Nanobody mutations against a Patescibacteria NifU N-terminal domain protein

The target is the NIF system FeS cluster assembly NifU N-terminal domain-containing protein from the Patescibacteria group.

Target sequence: MRGFYGEVILDHYRFPRNRGKIARADFHAEEENDFCGDMVEVSGIVKKGKIKEIKFRGKGCVISQAAASLLTCYAAKKSAAQIKKMGAEDMQKLLGINLSLTRLKCAELSLVTLKKALALKK

Starting nanobody, numbered sequentially along the chain: QVQLVESGGGLVQAGGSLRLSCAASGFTFDDYIVHWYRQAPGKEREWVAAILIFADSTHYADSVKGRFTISRDNAKNTVYLQMNSLKPEDTAVYYCNVLEIGSGRREPQYWGQGTQVTVSA

In silico complex, binder last:
């Protein structure tokens, strides 16, 4: 299925949404993907049990960075419980592709980081 | 239960316009990706356009850029495909497809039954 996922991935890679870091964040974490060497940092604010603001920074391949941009768009206004339900299949849906196990790790990096950040929330 | 109903197809002369609708029941579009696909006789189903509600973004296949516009009306729980400057090559059955995000599973993915668009020369 050519076209859709190429368009979305390039858009979110070239023009990432929510790129940045939040000062005095309610949640924060950083992870590196051992398989592709990519890194994602996530930070944000929770209000009334929901993510009010979320930002990411990172470096790495097109897949991991586009996935972070898409995930942060989706995660706004979601609760930690809603994020906990997400898995690799949701990241593939956001990216519009089916991925090998190795490429799945790149796609999941932002989700793993966000889940870690929410589990560590102060 | 999720149901999708496409409508708005028909016969139109080249250069004309149609607006397709995909009406949803059983869910709201907020956590979904909505696609339009089309399939001409004897051809593979091909992607046409998508709207990512949560990202407030739209995307189009090269063959329809500048002619087609995907949009939504959350109050009516409906996604539209405005098709302008129609060509005979746009003749196909058009399908609405939705992907739910956040379930942790590949499913659910839902398809409508399709609406026929025929563009005469």
């Amino acid at each position: 299925m050519r076209g859709f996922y190429g368009e979305v991935i390039l858009d979110h890679y070239r023009f990432p949404r929510n790129r940045g870091k939040i000062a005095r964040a309610d949640f924060h974490a950083e992870e590196e993907n051992d398989f592709c060497g990519d890194m994602v940092e996530v930070s944000g604010i929770v209000k009334k049990g929901k993510i009010k603001e979320i930002k990411f920074r990172g470096k790495g391949c097109v897949i991991s960075q586009a996935a972070a941009s898409l995930l942060t768009c989706y995660a706004a206004k979601k609760s930690a419980a809603q994020i906990k339900k997400m898995g690799a299949e949701d990241m593939q849906k956001l990216l519009g592709i089916n991925l090998s196990l190795t490429r799945l790790k790149c796609a999941e990096l932002s989700l793993v980081t966000l889940k870690k950040a929410l589990a560590l929330k102060k | 239960q999720v149901q999708l109903v496409e409508s708005g197809g028909g016969l139109v002369q080249a250069g004309g316009s149609l607006r397709l609708s995909c009406a949803a029941s059983g869910f709201t579009f907020d956590d979904y990706i909505v696609h339009w696909y089309r399939q001409a006789p004897g051809k593979e189903r091909e992607w046409v356009a998508a709207i990512l509600i949560f990202a407030d973004s739209t995307h189009y296949a090269d063959s329809v850029k500048g002619r087609f516009t995907i949009s939504r009306d959350n109050a009516k729980n409906t996604v539209y495909l405005q098709m302008n400057s129609l060509k005979p090559e746009d003749t196909a059955v058009y399908y609405c497809n939705v992907l739910e995000i956040g379930s942790g599973r590949r499913e659910p993915q839902y398809w409508g039954q399709g609406t026929q668009v025929t563009v005469s020369a």

All structures and binding effects described here are predicted by computation, and none has been measured.

Trial 1. G104P alters the binder's CDR3, where the backbone of Gly104 hydrogen-bonds to target Asp90. The mutant scores below the starting design, which remains the incumbent. Pro104 loses that bond and only grazes target Glu89. Proline has no amide hydrogen to donate and restricts the backbone, either of which could explain the loss.

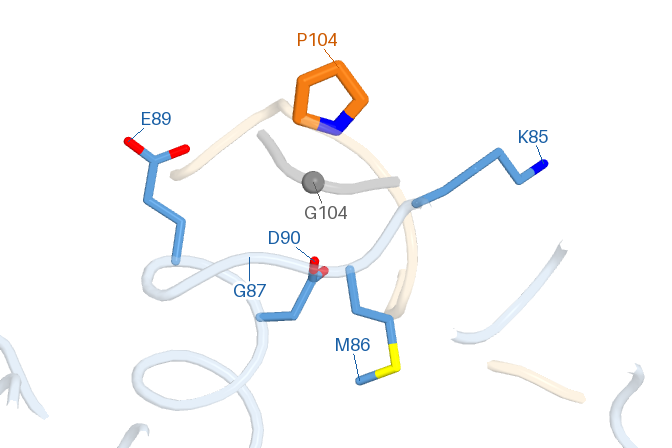
G104P near target Glu89 and Asp90, with the old side chain in gray, the new one in orange and target residues in blue. Throughout, dashed lines are the polar contacts of just the one model drawn; only those that persist from model to model count as bonds in the text.

Trial 2. D31N and S103T enter together. In CDR1, Asp31 rests against target Tyr74 and forms a salt bridge with target Lys78; in CDR3, the Ser103 backbone bonds to target Asp90. The pair scores above the incumbent and replaces it. Asn31 keeps Tyr74 and now hydrogen-bonds to Lys78, while Thr103 keeps Asp90 and adds a hydrogen bond to target Lys93. Binder Ile33 leaves target Phe4. The added bond may help, but neither mutation can be credited separately.

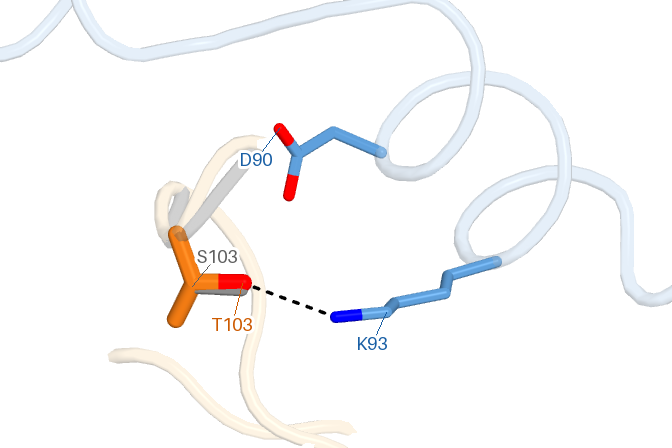
S103T with target Asp90 and Lys93.

Trial 3. A50P changes a CDR2 alanine that lies against target Phe4, and R105K changes a CDR3 arginine whose backbone bonds to target Lys93. This design scores far below the incumbent. Lys105 preserves the backbone bond, but Pro50 gives up Phe4 for a marginal contact with target Val8, and binder Asn31 loses its contacts. Proline may distort the strand leading into CDR2, making it the likelier cause.

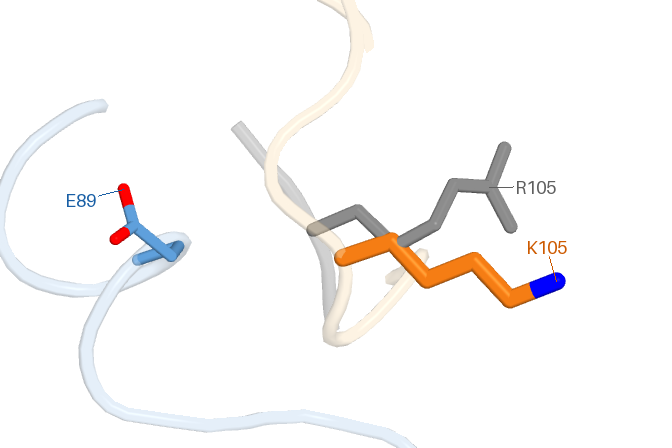
R105K beside target Glu89.

Trial 4. R106E reverses a charge in CDR3. Arg106 lies along target Glu89, forms a salt bridge with it, and bonds through its backbone to target Lys93. The result scores far below the incumbent. Glu106 has no stable contact with the target, and binder Leu99 also loses Lys93. Repulsion from Glu89, in place of attraction, is the probable reason.

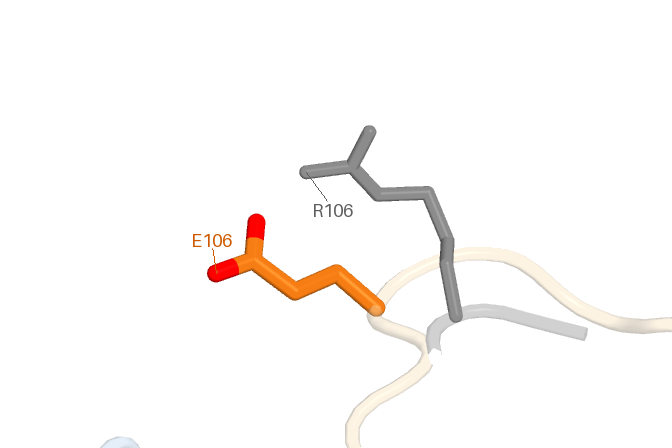
R106E, with the old binder superposed on the new pose and no target residue near enough to draw.

Trial 5. L99V shortens a residue at the base of CDR3 that leans on target Lys93. Scoring above the incumbent, this mutant takes its place. Val99 still meets Lys93, binder Ile33 regains target Phe4, and binder Arg106 loses its backbone bond to Lys93. The smaller, β-branched side chain may seat the loop better, although the contacts offer no clear explanation.

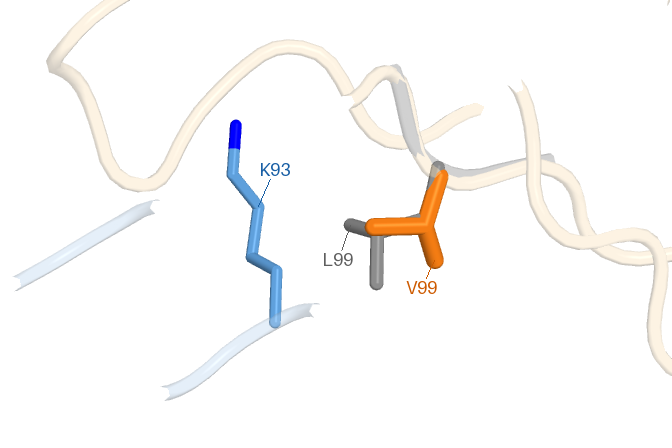
L99V next to target Lys93.

Trial 6. L52T and S57A both fall in CDR2. Leu52 contacts target Phe4, whereas Ser57 only skims target Asp11, His12 and Arg17. The combination scores far below the incumbent. Thr52 merely brushes target Leu94, Ala57 does the same to target Val8, and binder Asn31 and Ile33 lose contacts. A smaller, polar residue at 52 probably covers Phe4 poorly, though S57A may share responsibility.

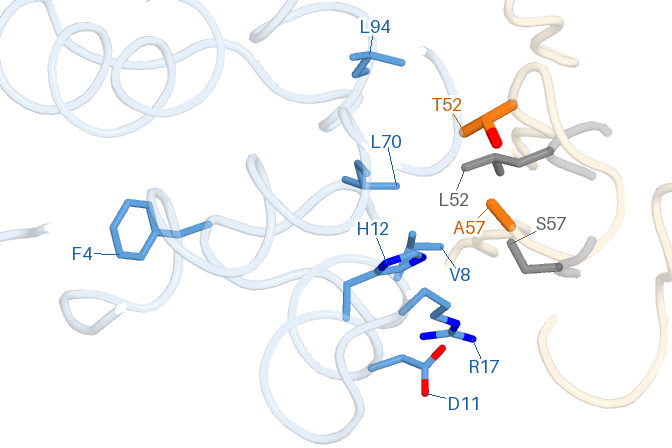
L52T and S57A among target Phe4, Val8, Asp11, His12, Arg17, Leu70 and Leu94.

Trial 7. G102L and R105Q modify CDR3 residues whose backbones bond to target Asp90 and Lys93, respectively. Together they score far below the incumbent. The Leu102 backbone switches to Lys93, Gln105 retains only a faint contact there, and binder Val99 and Glu100 both lose that lysine. CDR2 picks up target Val8 and Leu70, apparently without compensating. A side chain at 102 may displace the loop, but its effect is not isolated.

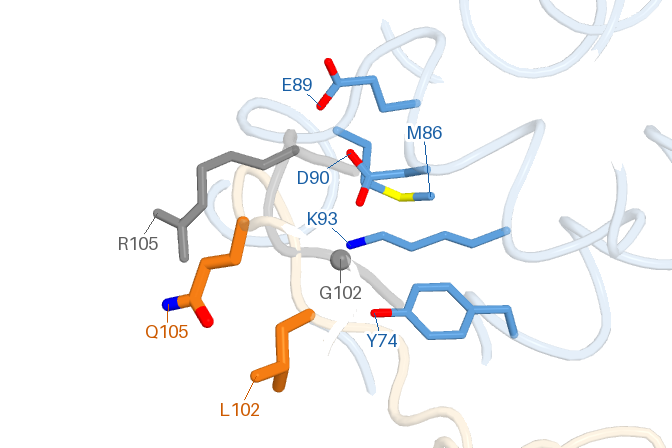
G102L and R105Q with target Tyr74, Met86, Glu89, Asp90 and Lys93.

Trial 8. S57Y enlarges the CDR2 serine at the fringe of target Asp11, His12 and Arg17, while T103S trims the CDR3 threonine bonded to target Asp90 and Lys93. The variant scores far below the incumbent. Tyr57 contacts target His12, Arg17 and Cys73, and Ser103 keeps its bonds, but binder Ile33 loses target Leu94 and binder Ala55 loses Cys73. The ring may be too bulky, or the threonine methyl may matter; the contacts do not settle which.

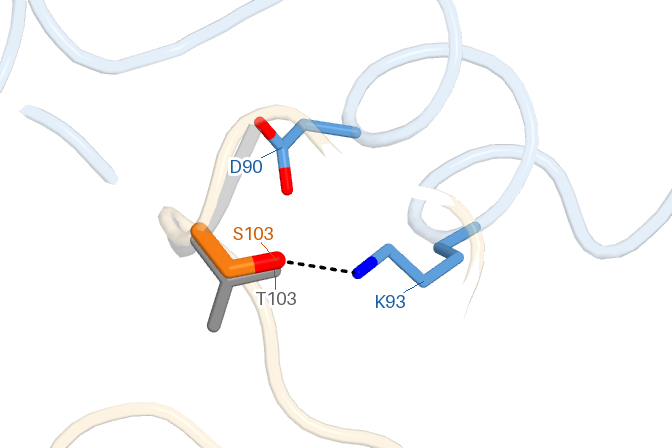
T103S beside target Asp90 and Lys93.

Trial 9. F54N is combined with T103S. Phe54, in CDR2, sits against target Cys73, Tyr74 and Leu94, and Thr103 bonds to target Asp90 and Lys93. Here the design scores far below the incumbent. Asn54 has only a tenuous contact with Cys73, Ser103 keeps Asp90 but loses Lys93, and binder Asn31 leaves Tyr74. Removing an aromatic ring from a hydrophobic patch is plausibly costly, although T103S may contribute.

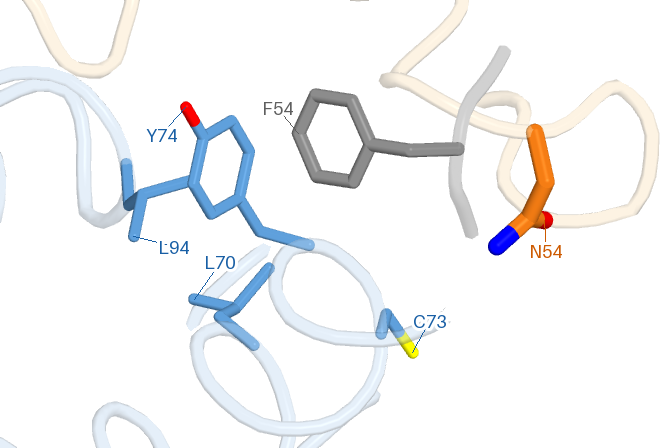
F54N with target Leu70, Cys73, Tyr74 and Leu94.

Trial 10. F29L changes a CDR1 residue with no stable target contact, and S57I replaces the CDR2 serine that skirts target Asp11, His12 and Arg17. The double mutant scores above the incumbent and is carried forward. Leu29 stays out of the interface, while Ile57 settles against target Arg17 and Cys73. Binder His59 gains a hydrogen bond to target His12, though binder Ile33 loses target Phe4 and binder Ala55 loses Cys73. Isoleucine may fill this edge better than serine, but an indirect effect of F29L cannot be excluded.

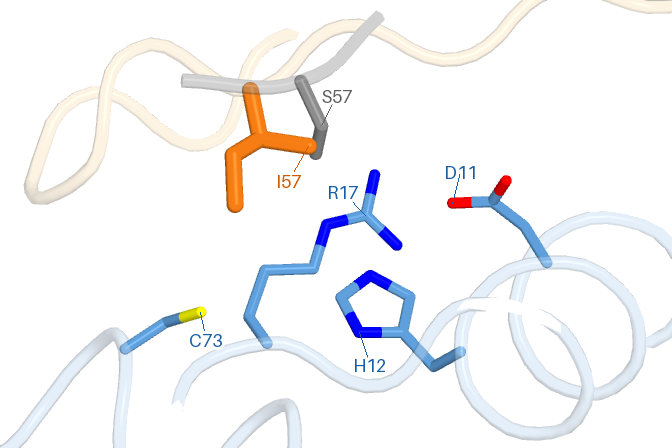
S57I among target Asp11, His12, Arg17 and Cys73.

Trial 11. I101V removes a carbon from a CDR3 residue that contacts target Tyr74, Lys93 and Leu94 and bonds to Tyr74 through its backbone. The mutant scores level with the incumbent, which is retained. Val101 loses Lys93 but preserves the rest, suggesting that Tyr74 and Leu94 are the more important partners.

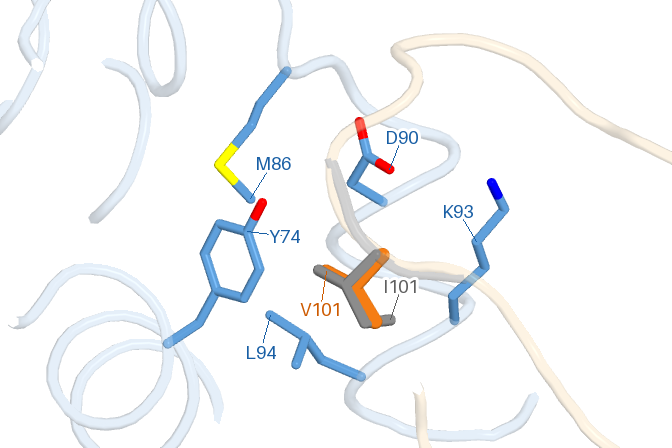
I101V with target Tyr74, Met86, Asp90, Lys93 and Leu94.

Trial 12. L52F and H59N alter CDR2. Leu52 meets target Phe4, and His59 spans target Phe4, Glu7, Val8 and Asp11 while hydrogen-bonding to target His12. The pair scores below the incumbent. Phe52 keeps Phe4 and extends to target Val8 and Leu70, but Asn59 retains only Val8. Losing the histidine's broad coverage of this helix may outweigh any benefit at 52.

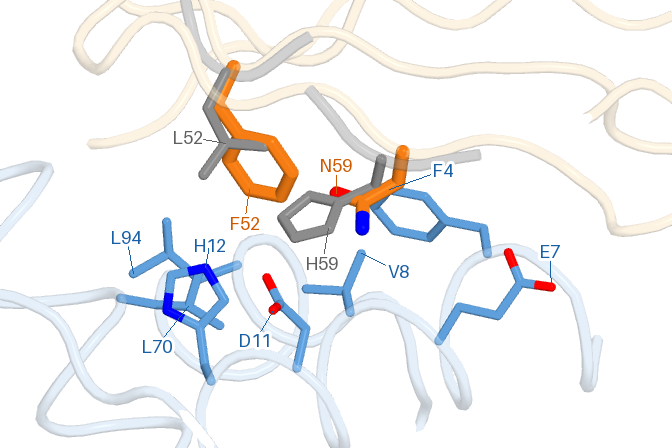
L52F and H59N with target Phe4, Glu7, Val8, Asp11, His12, Leu70 and Leu94.

Trial 13. G102R alone replaces the CDR3 glycine whose backbone bonds to target Asp90. It scores far below the incumbent. The binder adopts a different pose, with the Arg102 backbone bonding to target Gln92 and Asn98 instead. Although arginine might seem suited to a nearby aspartate, the original arrangement probably lacks room for it or needs glycine's backbone freedom.

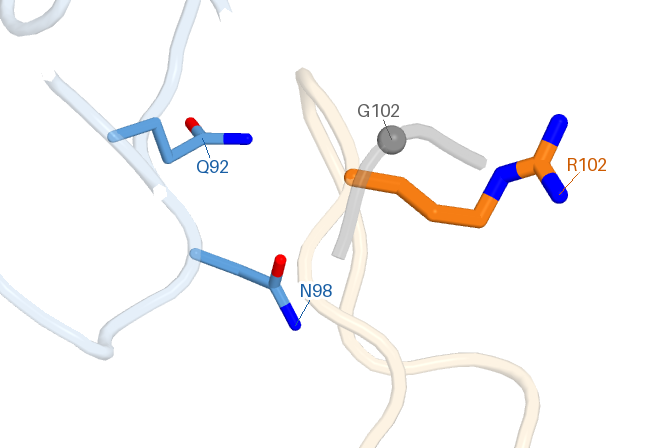
G102R with target Gln92 and Asn98, the old binder superposed on the new pose.

Trial 14. I33E puts a charge in CDR1, where Ile33 touches target Leu94. I101F enlarges the CDR3 residue lodged against target Tyr74, Lys93 and Leu94. The design scores far below the incumbent. No reliable binding arrangement is predicted, so new contacts cannot be assigned. A carboxylate beside Leu94, an oversized ring at 101, or both could disrupt the hydrophobic center.

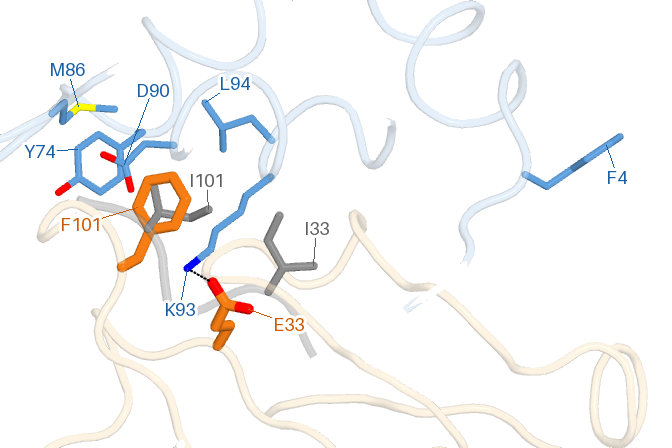
I33E and I101F with target Phe4, Tyr74, Met86, Asp90, Lys93 and Leu94.

Trial 15. I53F changes a CDR2 residue without a lasting target contact, and E107G removes a CDR3 salt bridge to target Lys93. The variant scores about even with the incumbent and is not adopted. Neither new residue holds a target contact. Binder Ile33 and Ala55 regain target Phe4 and Cys73, respectively, while binder Leu52 loses Phe4 and binder Phe54 loses target Leu94. The salt bridge seems dispensable, unless these shifts offset its loss.

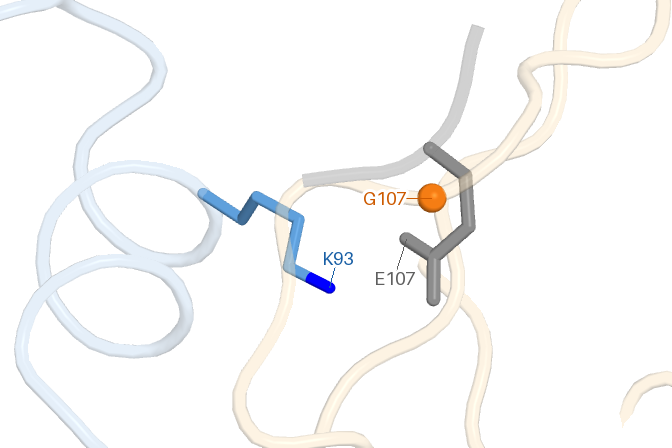
E107G near target Lys93.

Trial 16. R105K and R106K exchange adjacent CDR3 arginines for lysines. The Arg105 backbone bonds to target Lys93; Arg106 lies against target Glu89, forms a salt bridge with it and hydrogen-bonds to target Asn98. Scoring neither clearly above nor below the incumbent, the pair is left behind. All these contacts persist except the salt bridge, so a long cationic side chain may suffice at 106. The tolerance of R105K also points toward A50P as the problem in trial 3.

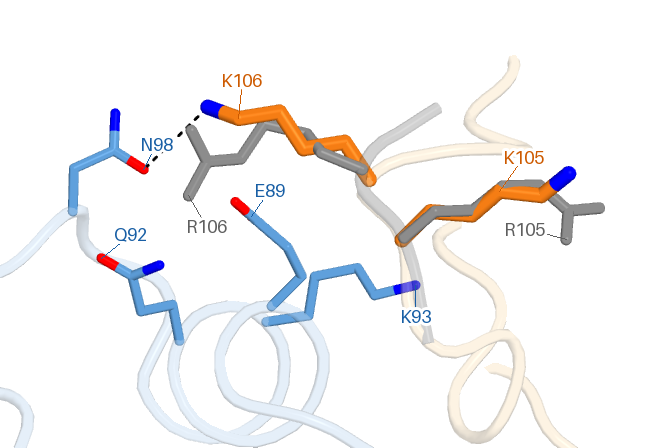
R105K and R106K with target Glu89, Gln92, Lys93 and Asn98.

Trial 17. F54Q replaces the CDR2 ring against target Cys73, Tyr74 and Leu94, and G102N replaces the CDR3 glycine bonded to target Asp90. This combination scores far below the incumbent. Gln54 hydrogen-bonds to target Lys78 and the backbone of target Ala76. Asn102 keeps Asp90 and reaches target Gln82 and Met86, while binder Leu52 moves from target Phe4 to Tyr74 and Leu94. The new contacts probably cannot make up for the lost ring, the lost glycine, or both.

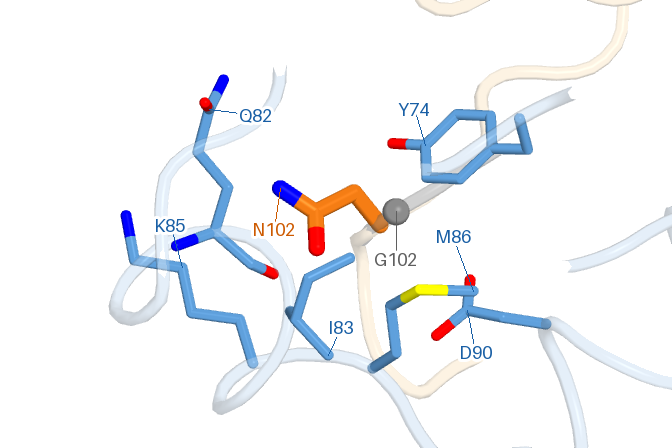
G102N with target Tyr74, Gln82, Ile83, Lys85, Met86 and Asp90.

Trial 18. L52M changes the CDR2 leucine against target Phe4, and G102D adds a carboxylate where the CDR3 backbone meets target Asp90. The mutant scores far below the incumbent. Met52 keeps Phe4 and adds target Val8 and Leu70, and Asp102 retains the backbone bond. Binder Ile57 loses target Arg17, and binder His59 trades Phe4 and its bond to target His12 for a bond to target Asp11. Repulsion from Asp90 is possible, but the poor showing of every design substituted at 102 suggests a broader need for glycine.

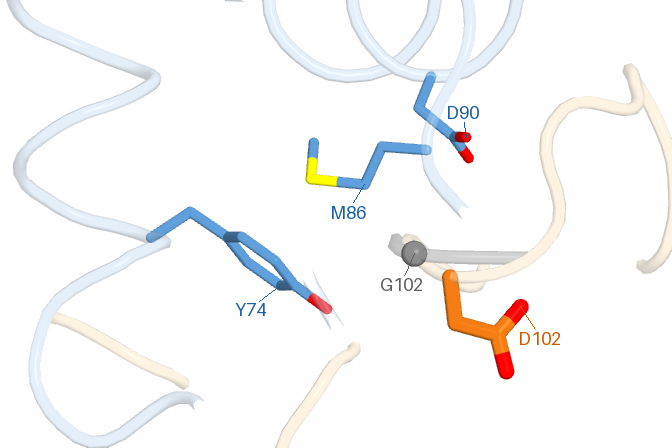
G102D beside target Tyr74, Met86 and Asp90.

The best design overall is the incumbent from trial 10, carrying F29L, D31N, S57I, L99V and S103T. It scores far above the starting nanobody, and its interface is predicted with confidence.

Final sequence: QVQLVESGGGLVQAGGSLRLSCAASGFTLDNYIVHWYRQAPGKEREWVAAILIFADITHYADSVKGRFTISRDNAKNTVYLQMNSLKPEDTAVYYCNVVEIGTGRREPQYWGQGTQVTVSA

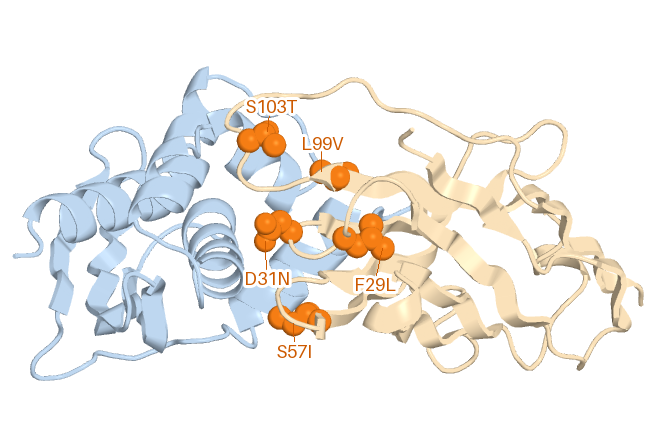
The final complex, with the target in pale blue, the binder in pale orange and side chains that differ from the start as orange spheres.

The predictions favor a binder that covers the target's hydrophobic helical surface with well-fitted side chains. Binder His35, Trp47, Ala50, Leu52 and His59 gather around target Phe4, while binder Ile33, Phe54 and Ile101 cover the patch formed by target Cys73, Tyr74 and Leu94. An aromatic ring suits position 54, isoleucine or valine suits 101, and valine is preferred to leucine at 99. The best design also has Ile57 against target Arg17 and Cys73, Asn31 bonded to target Lys78 and Thr103 bonded to target Lys93, although each arrived with another mutation.

CDR3 holds target Asp90 and Lys93 largely through its backbone, and the predictions favor keeping glycine at 102 and 104, with arginine or lysine at 106 facing target Glu89. Single mutations argue against proline at 104, arginine at 102 and glutamate at 106. Paired mutations advise, less firmly, against any other side chain at 102, proline at 50, polar residues at 33, 52 or 54, large rings at 57 or 101, and replacing His59.